# Mutating a minibinder against an SGNH esterase

An isoleucine next to a proline, near the start of a short helix, marks this site on an SGNH hydrolase-type esterase domain-containing protein from Rhodobacterales. Nearby leucines extend the greasy surface, while backbone groups offer hydrogen bonds. Every structure and binding effect described here is predicted by computation, not measured.

Target sequence: MIRQIFAIALLTLVLTGPQAMAQGRDGFRILVMGDSLMAMHKLVGLSVSSTVRRMTGAQVTDRAIGGARYFYRLPISGALGLNIKQQYHRGNWDWVVLNGGGNDLWLGCGCSRCEQRMNQLISRDGRRGVIPGFLSRLRQDGAQVIYVGYLRSPGVNSPIEHCADEGDEFDRRMARLAALDRGLHFMPLADMVPHGDLSYHALDRIHPSVKASRHIGARIANVIASHTQGTVSRNALTEN

Starting minibinder, 76 residues: MRVELDDGEVVELPDSFLDIVRSPEVRAAAHALEDDPTPETRAALAAAFRRHGRLPGISAEQLVRAVLRELEEGAS

Modelled complex:
Amino acid sequence: MIRQIFAIALLTLVLTGPQAMAQGRDGFRILVMGDSLMAMHKLVGLSVSSTVRRMTGAQVTDRAIGGARYFYRLPISGALGLNIKQQYHRGNWDWVVLNGGGNDLWLGCGCSRCEQRMNQLISRDGRRGVIPGFLSRLRQDGAQVIYVGYLRSPGVNSPIEHCADEGDEFDRRMARLAALDRGLHFMPLADMVPHGDLSYHALDRIHPSVKASRHIGARIANVIASHTQGTVSRNALTEN
Amino acid sequence: MRVELDDGEVVELPDSFLDIVRSPEVRAAAHALEDDPTPETRAALAAAFRRHGRLPGISAEQLVRAVLRELEEGAS
């Protein structure tokens, strides 16, 4: 009765978009941050954020920049976004989508003897470090957060293939952090690249190809859609 | 924030500098310069700095040179 009328009215309003889900006339407000994983292909409109914008219809702001890291101390380039935390500004974000930490591990300790740098980024239990502190701030400011793991290079003869153990440990700590907060969604990419499949990387075998950026963006959009759909279903049940 | 210019002078950048570097145009020009430091990308960043605000005693060209110095330091 009212659900049928609401469903018909929803179909009539589909041309104007799902304003009830978007907290405004322009859809969801999404901030994208991070390093080259997120920034790759931005200038040609084929980045992770470009796919997220296309699939969600959201107002997407992309602040990611290649080479960005958490332990970046140079003041001007840091403020321009090479310090990941300086990519953030308040803006009533519905979602903040980010990655980071790989350049701190790869460039900092070379993916060997990384325990101290890993602990500085995120402790074994996921509760302490630069990453948990920063994500807590994003959550306190009201955003849902997606943290994207690093694209792996299984059997593609990549300069960073030897970093798999550090990647696995980082992913474990991030998963522990995400388990503490329903508004924090960890998205590992460890399963994305089939062994020996060269199609997910740029020619350097490190950075994502356009294909990989599209797949990552699609996974992000699906997390956002699933979260929004679950909220709508709960609201419908409580209004009956 | 305190920064060292290319002549070794240390200056204090005001809070209004953060508004300049938060500009989409300035960030895009900085990303292009980081990707490929050419006379054209240097000039584009200098122009973007000029359009988005003035810093007393610091030229846009000084800021571009300081960015380039920092990028070299950060790469080593």

The target helix runs from Pro75 to Leu80. Each candidate carries one binder mutation and is compared with the current lead, the best design so far.

## E70D

E70D, in binder helix 4, is computed to be highly unfavorable. Glu70 lies against the target's Leu74, Pro75 and Ile76, hydrogen-bonding to Ser77 and to the backbone of Ile76 and Ser77. With aspartate, no reliable binding arrangement emerges. The charge is unchanged, so the shorter side chain probably cannot reach these partners.

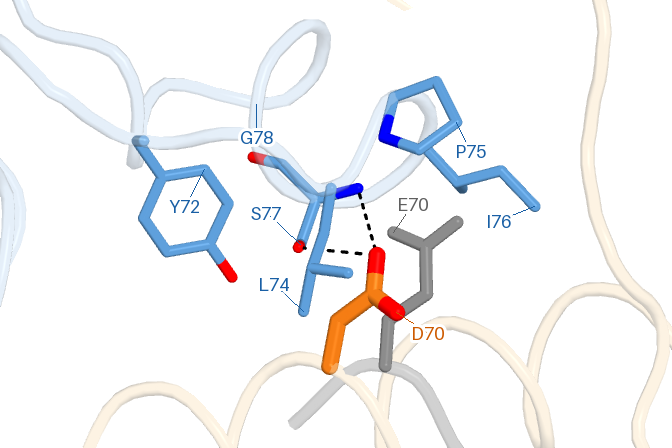
E70D beside target Leu74 through Gly78, with the old side chain gray, the new one orange and target residues blue. The close-ups each come from a single predicted structure, whose polar contacts are dashed; the text follows the consensus of the predictions, so the two can differ.

## L71S

L71S, one position along, is expected to hurt badly. Leu71 only grazes the target's Ser77 and Leu82, yet the serine candidate cannot be placed with confidence. Such light contacts hardly explain the loss, though leucine may also support the binder's fold.

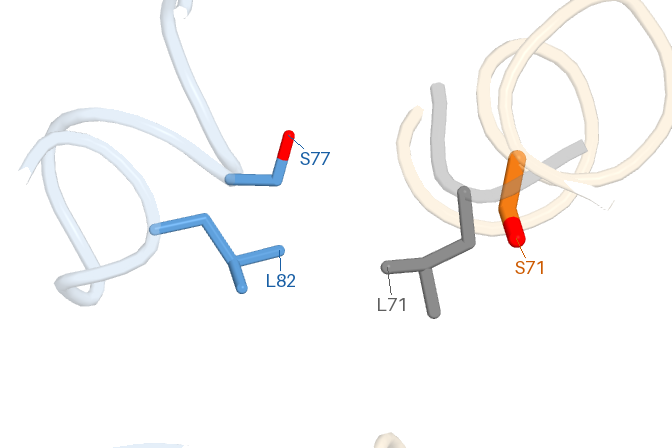
L71S, overlaid on the earlier pose, near target Ser77 and Leu82.

## E73N

The E73N candidate, also altered in helix 4, is expected to be a weaker binder. Glu73 rests against target Leu74, which the shorter asparagine scarcely reaches. A charged residue can offer useful packing through its carbon chain, and that seems to be lost here.

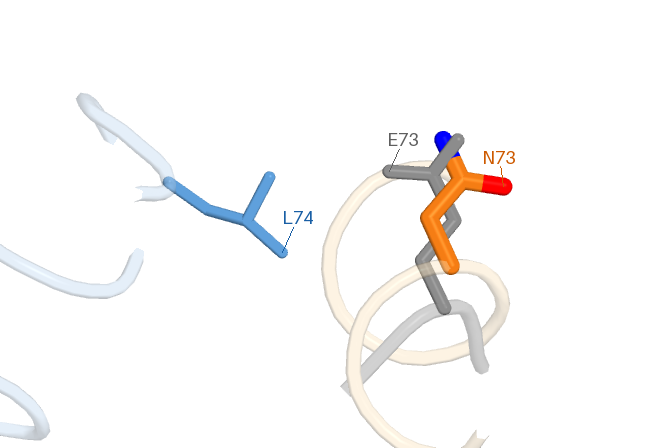
E73N beside target Leu74.

## L71F

L71F is predicted to stabilize the complex. Where leucine merely brushes the target's Ser77 and Leu82, phenylalanine settles against both. Its broad ring plausibly fills space that leucine leaves open. This candidate becomes the current lead.

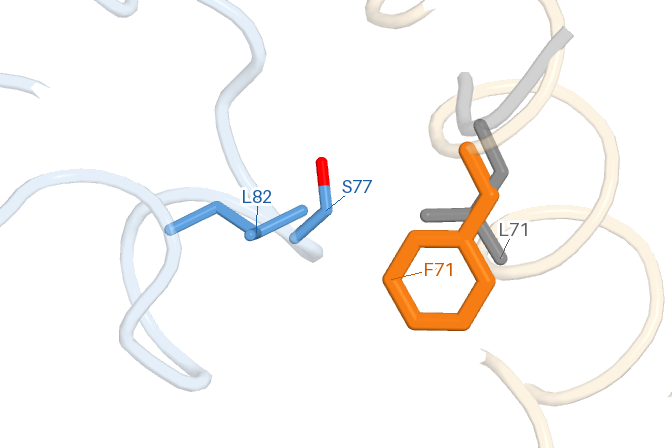
L71F with target Ser77 and Leu82.

## E34R

In binder helix 2, E34R is expected to help. Glutamate leans on target Ile65, whereas arginine hydrogen-bonds to the backbone of target Gly66 and contacts Leu82. Arginine is longer and can donate hydrogen bonds, which likely suits this loop.

Elsewhere, binder Arg22 gains a hydrogen bond to target Gln86 and Phe71 reaches target Leu80, while binder Val3 and Val67 loosen from target Pro75 and Ile76, respectively. The mutation is carried forward.

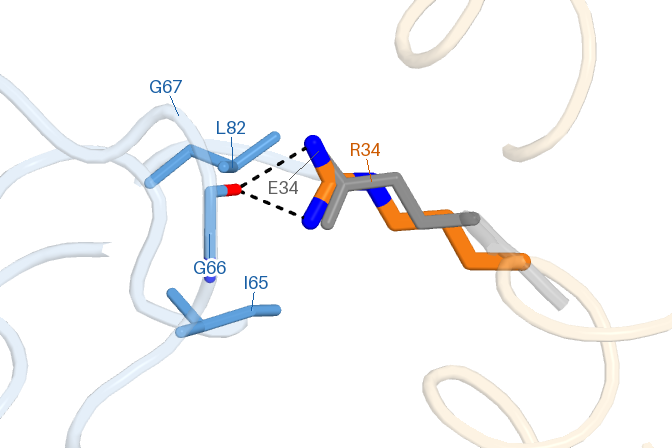
E34R among target Ile65, Gly66, Gly67 and Leu82.

## E70M

E70M is predicted to destabilize the complex severely, leaving no dependable placement for the binder. Methionine has the length but cannot reproduce glutamate's hydrogen bonds to the target's Ile76 and Ser77. Together with E70D, this suggests that the position needs both reach and a good acceptor, as befits the exposed backbone NH groups at the start of a helix.

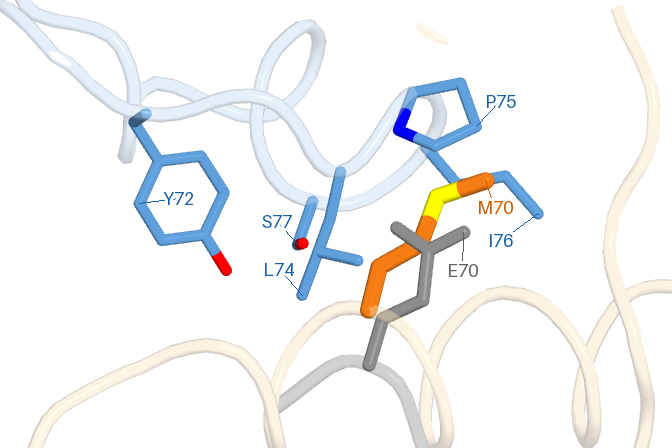
E70M, overlaid on the earlier pose, near target Leu74 through Ser77.

## R27H

R27H, in helix 2, is computed to be favorable. Binder Arg27 presses against target Arg63, bringing positive charges together. Histidine instead rests on target Leu80 and hydrogen-bonds to its backbone. Relief of repulsion by a smaller, mostly neutral residue is a likely contributor. His27 joins Arg34 and Phe71 in the current lead.

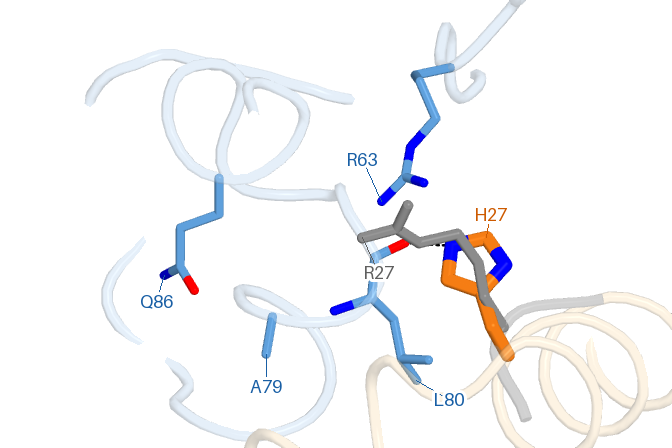
R27H with target Arg63, Ala79, Leu80 and Gln86.

## M1L

M1L, in the binder's first strand, is expected to hurt. Both side chains contact target Pro75, so local packing offers no clear explanation. The hydrogen bond from binder Arg22 to target Gln86 disappears, perhaps reflecting a small shift. Met1 stays.

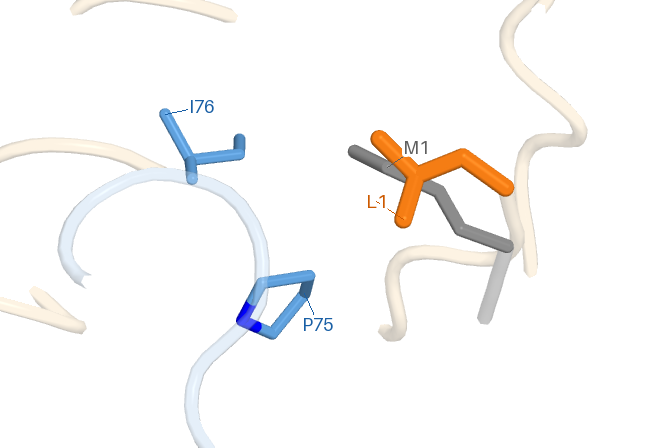
M1L beside target Pro75 and Ile76.

## H27Q

H27Q leaves predicted binding about the same. Glutamine still lies against target Leu80 but hydrogen-bonds to the backbone of neighboring Ala79 instead. Binder Arg34 gains contact with target Ile65, while His31 loses its packing against target Leu80. Either neutral polar residue seems to serve, and the current lead keeps histidine.

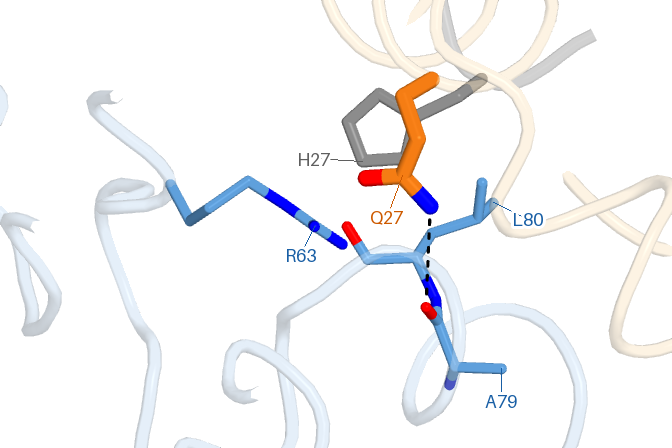
H27Q near target Arg63, Ala79 and Leu80.

## H31S

One turn along helix 2, H31S is computed to be roughly neutral. His31 contacts the target's Ile65 and Leu80 and hydrogen-bonds to the Leu80 backbone. Serine keeps only Ile65.

Binder His27 trades its own Leu80 hydrogen bond for bonds to target Lys42 and the Asp62 backbone, plus contact with Arg63. Binder Phe17 and Arg22 lose their hold on target Ile76 and Gln86, respectively. These gains and losses may cancel, and His31 is retained.

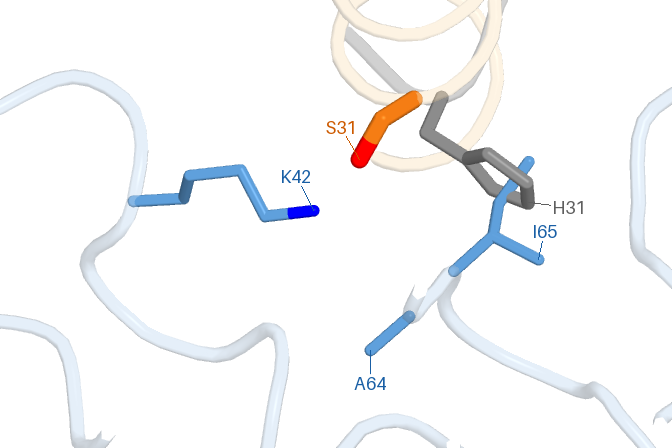
H31S, with the old binder overlaid on the new pose, near target Lys42, Ala64 and Ile65.

## R34E

The R34E candidate is expected to be a much weaker binder. The restored glutamate loses the hydrogen bond to the target's Gly66 backbone and the contact with Leu82, and only skims Ile65. This reversal supports the view that arginine's reach and donor groups matter here.

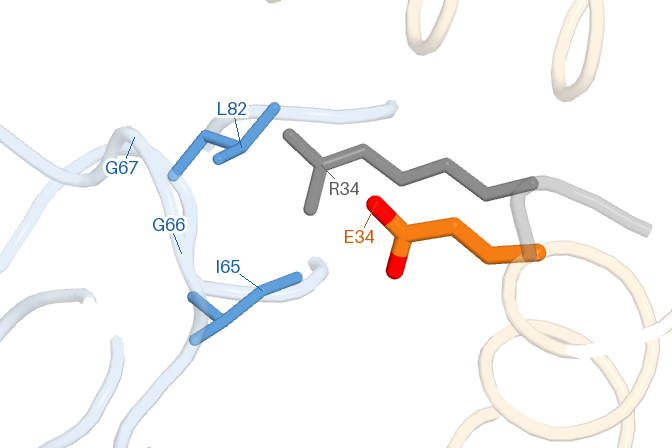
R34E among target Ile65, Gly66, Gly67 and Leu82.

## V21K

V21K, in binder helix 1, is computed to be strongly unfavorable. Valine nestles among the target's Ile76, Ala79 and Leu80, and the lysine candidate finds no convincing fit. Burying a long, charged side chain in this nonpolar patch is probably too costly.

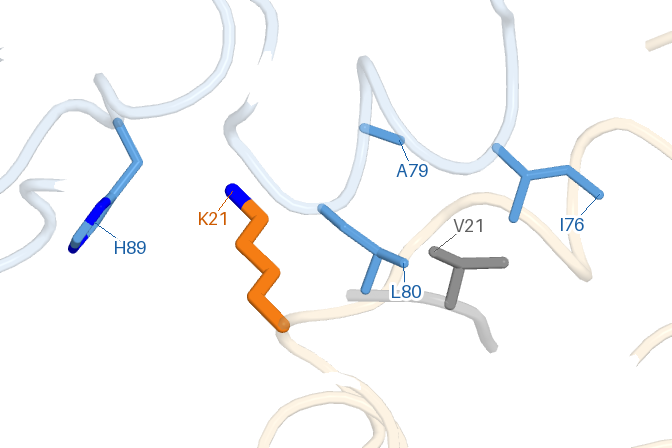
V21K, overlaid on the earlier pose, near target Ile76, Ala79 and Leu80.

## G74P

In helix 4, G74P is predicted to destabilize the complex. The glycine backbone hydrogen-bonds to target Arg69, whereas proline makes no lasting target contact. Its rigid ring may distort the end of the helix. Binder Glu70 gains a backbone hydrogen bond to target Tyr72, but Val21 loses contact with target Ala79. Glycine stays.

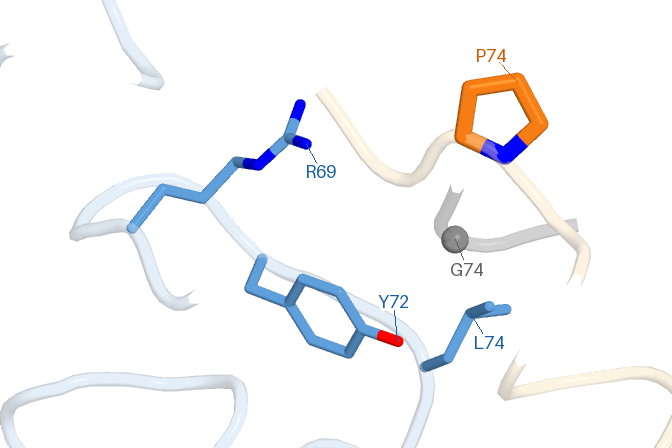
G74P with target Arg69, Tyr72 and Leu74.

## F71W

F71W is expected to make little difference. Tryptophan keeps the target's Ser77 and Leu82 but loses Leu80. Binder His27 also leaves target Leu80, bonding to Lys42 instead. Binder Arg22 swaps its bond to target Gln86 for contact with His89, and the binder's Val21 backbone bonds to target Arg63. The larger ring appears to rearrange the interface without net gain, so Phe71 remains.

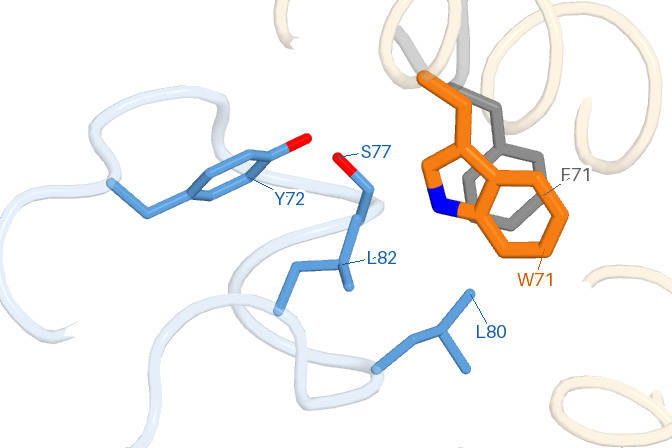
F71W among target Tyr72, Ser77, Leu80 and Leu82.

## V67M

V67M, in helix 4, is expected to hurt greatly. In the current lead, valine only lightly meets the target's Ile76 and Leu80, while methionine packs against both. However, binder His31 loses its hydrogen bond to the target's Leu80 backbone, and binder Arg22 leaves target Gln86 for contact with Arg63. The added bulk may push the partners out of alignment, so closer local packing need not be a benefit.

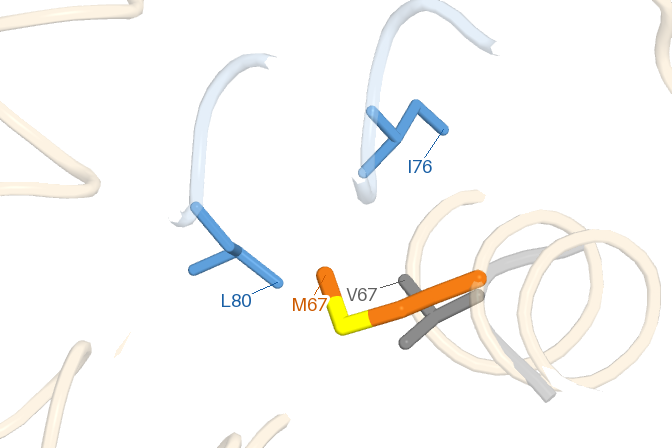
V67M beside target Ile76 and Leu80.

## The resulting design

The best design combines R27H, E34R and L71F. It is expected to be a much stronger binder than the start, and its interface is predicted with confidence.

Final sequence: MRVELDDGEVVELPDSFLDIVRSPEVHAAAHALRDDPTPETRAALAAAFRRHGRLPGISAEQLVRAVLREFEEGAS

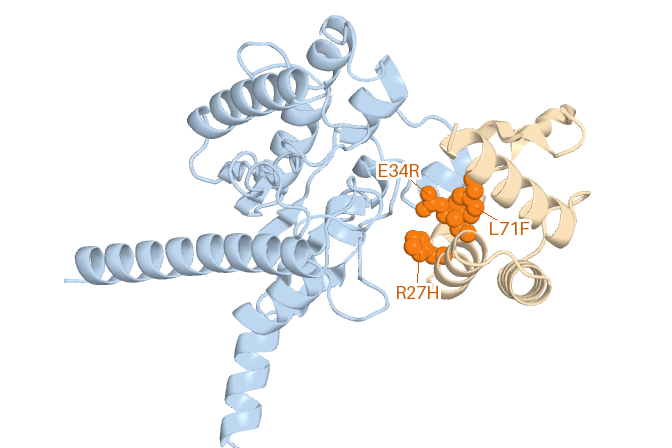
The final complex, with the target pale blue, the binder pale orange and the R27H, E34R and L71F side chains as orange spheres.

## What this target wants

The predictions favor a nonpolar surface around the target's Pro75, Ile76, Ala79 and Leu80, supplied by binder Met1, Val3, Phe17, Val21 and Ala30. They favor glutamate at binder position 70 to meet the start of the target helix, an aromatic ring at 71, arginine at 34 to reach the target's Gly66 backbone, and a neutral polar residue at 27. Position 31 accepts histidine or serine.

In the binder, they argue against shortening Glu70 or Glu73, removing the carboxylate at 70, or placing serine at 71, leucine at 1 or proline at 74. They also disfavor lysine in the greasy patch at 21, extra bulk at 67, and a positive charge at 27 facing target Arg63.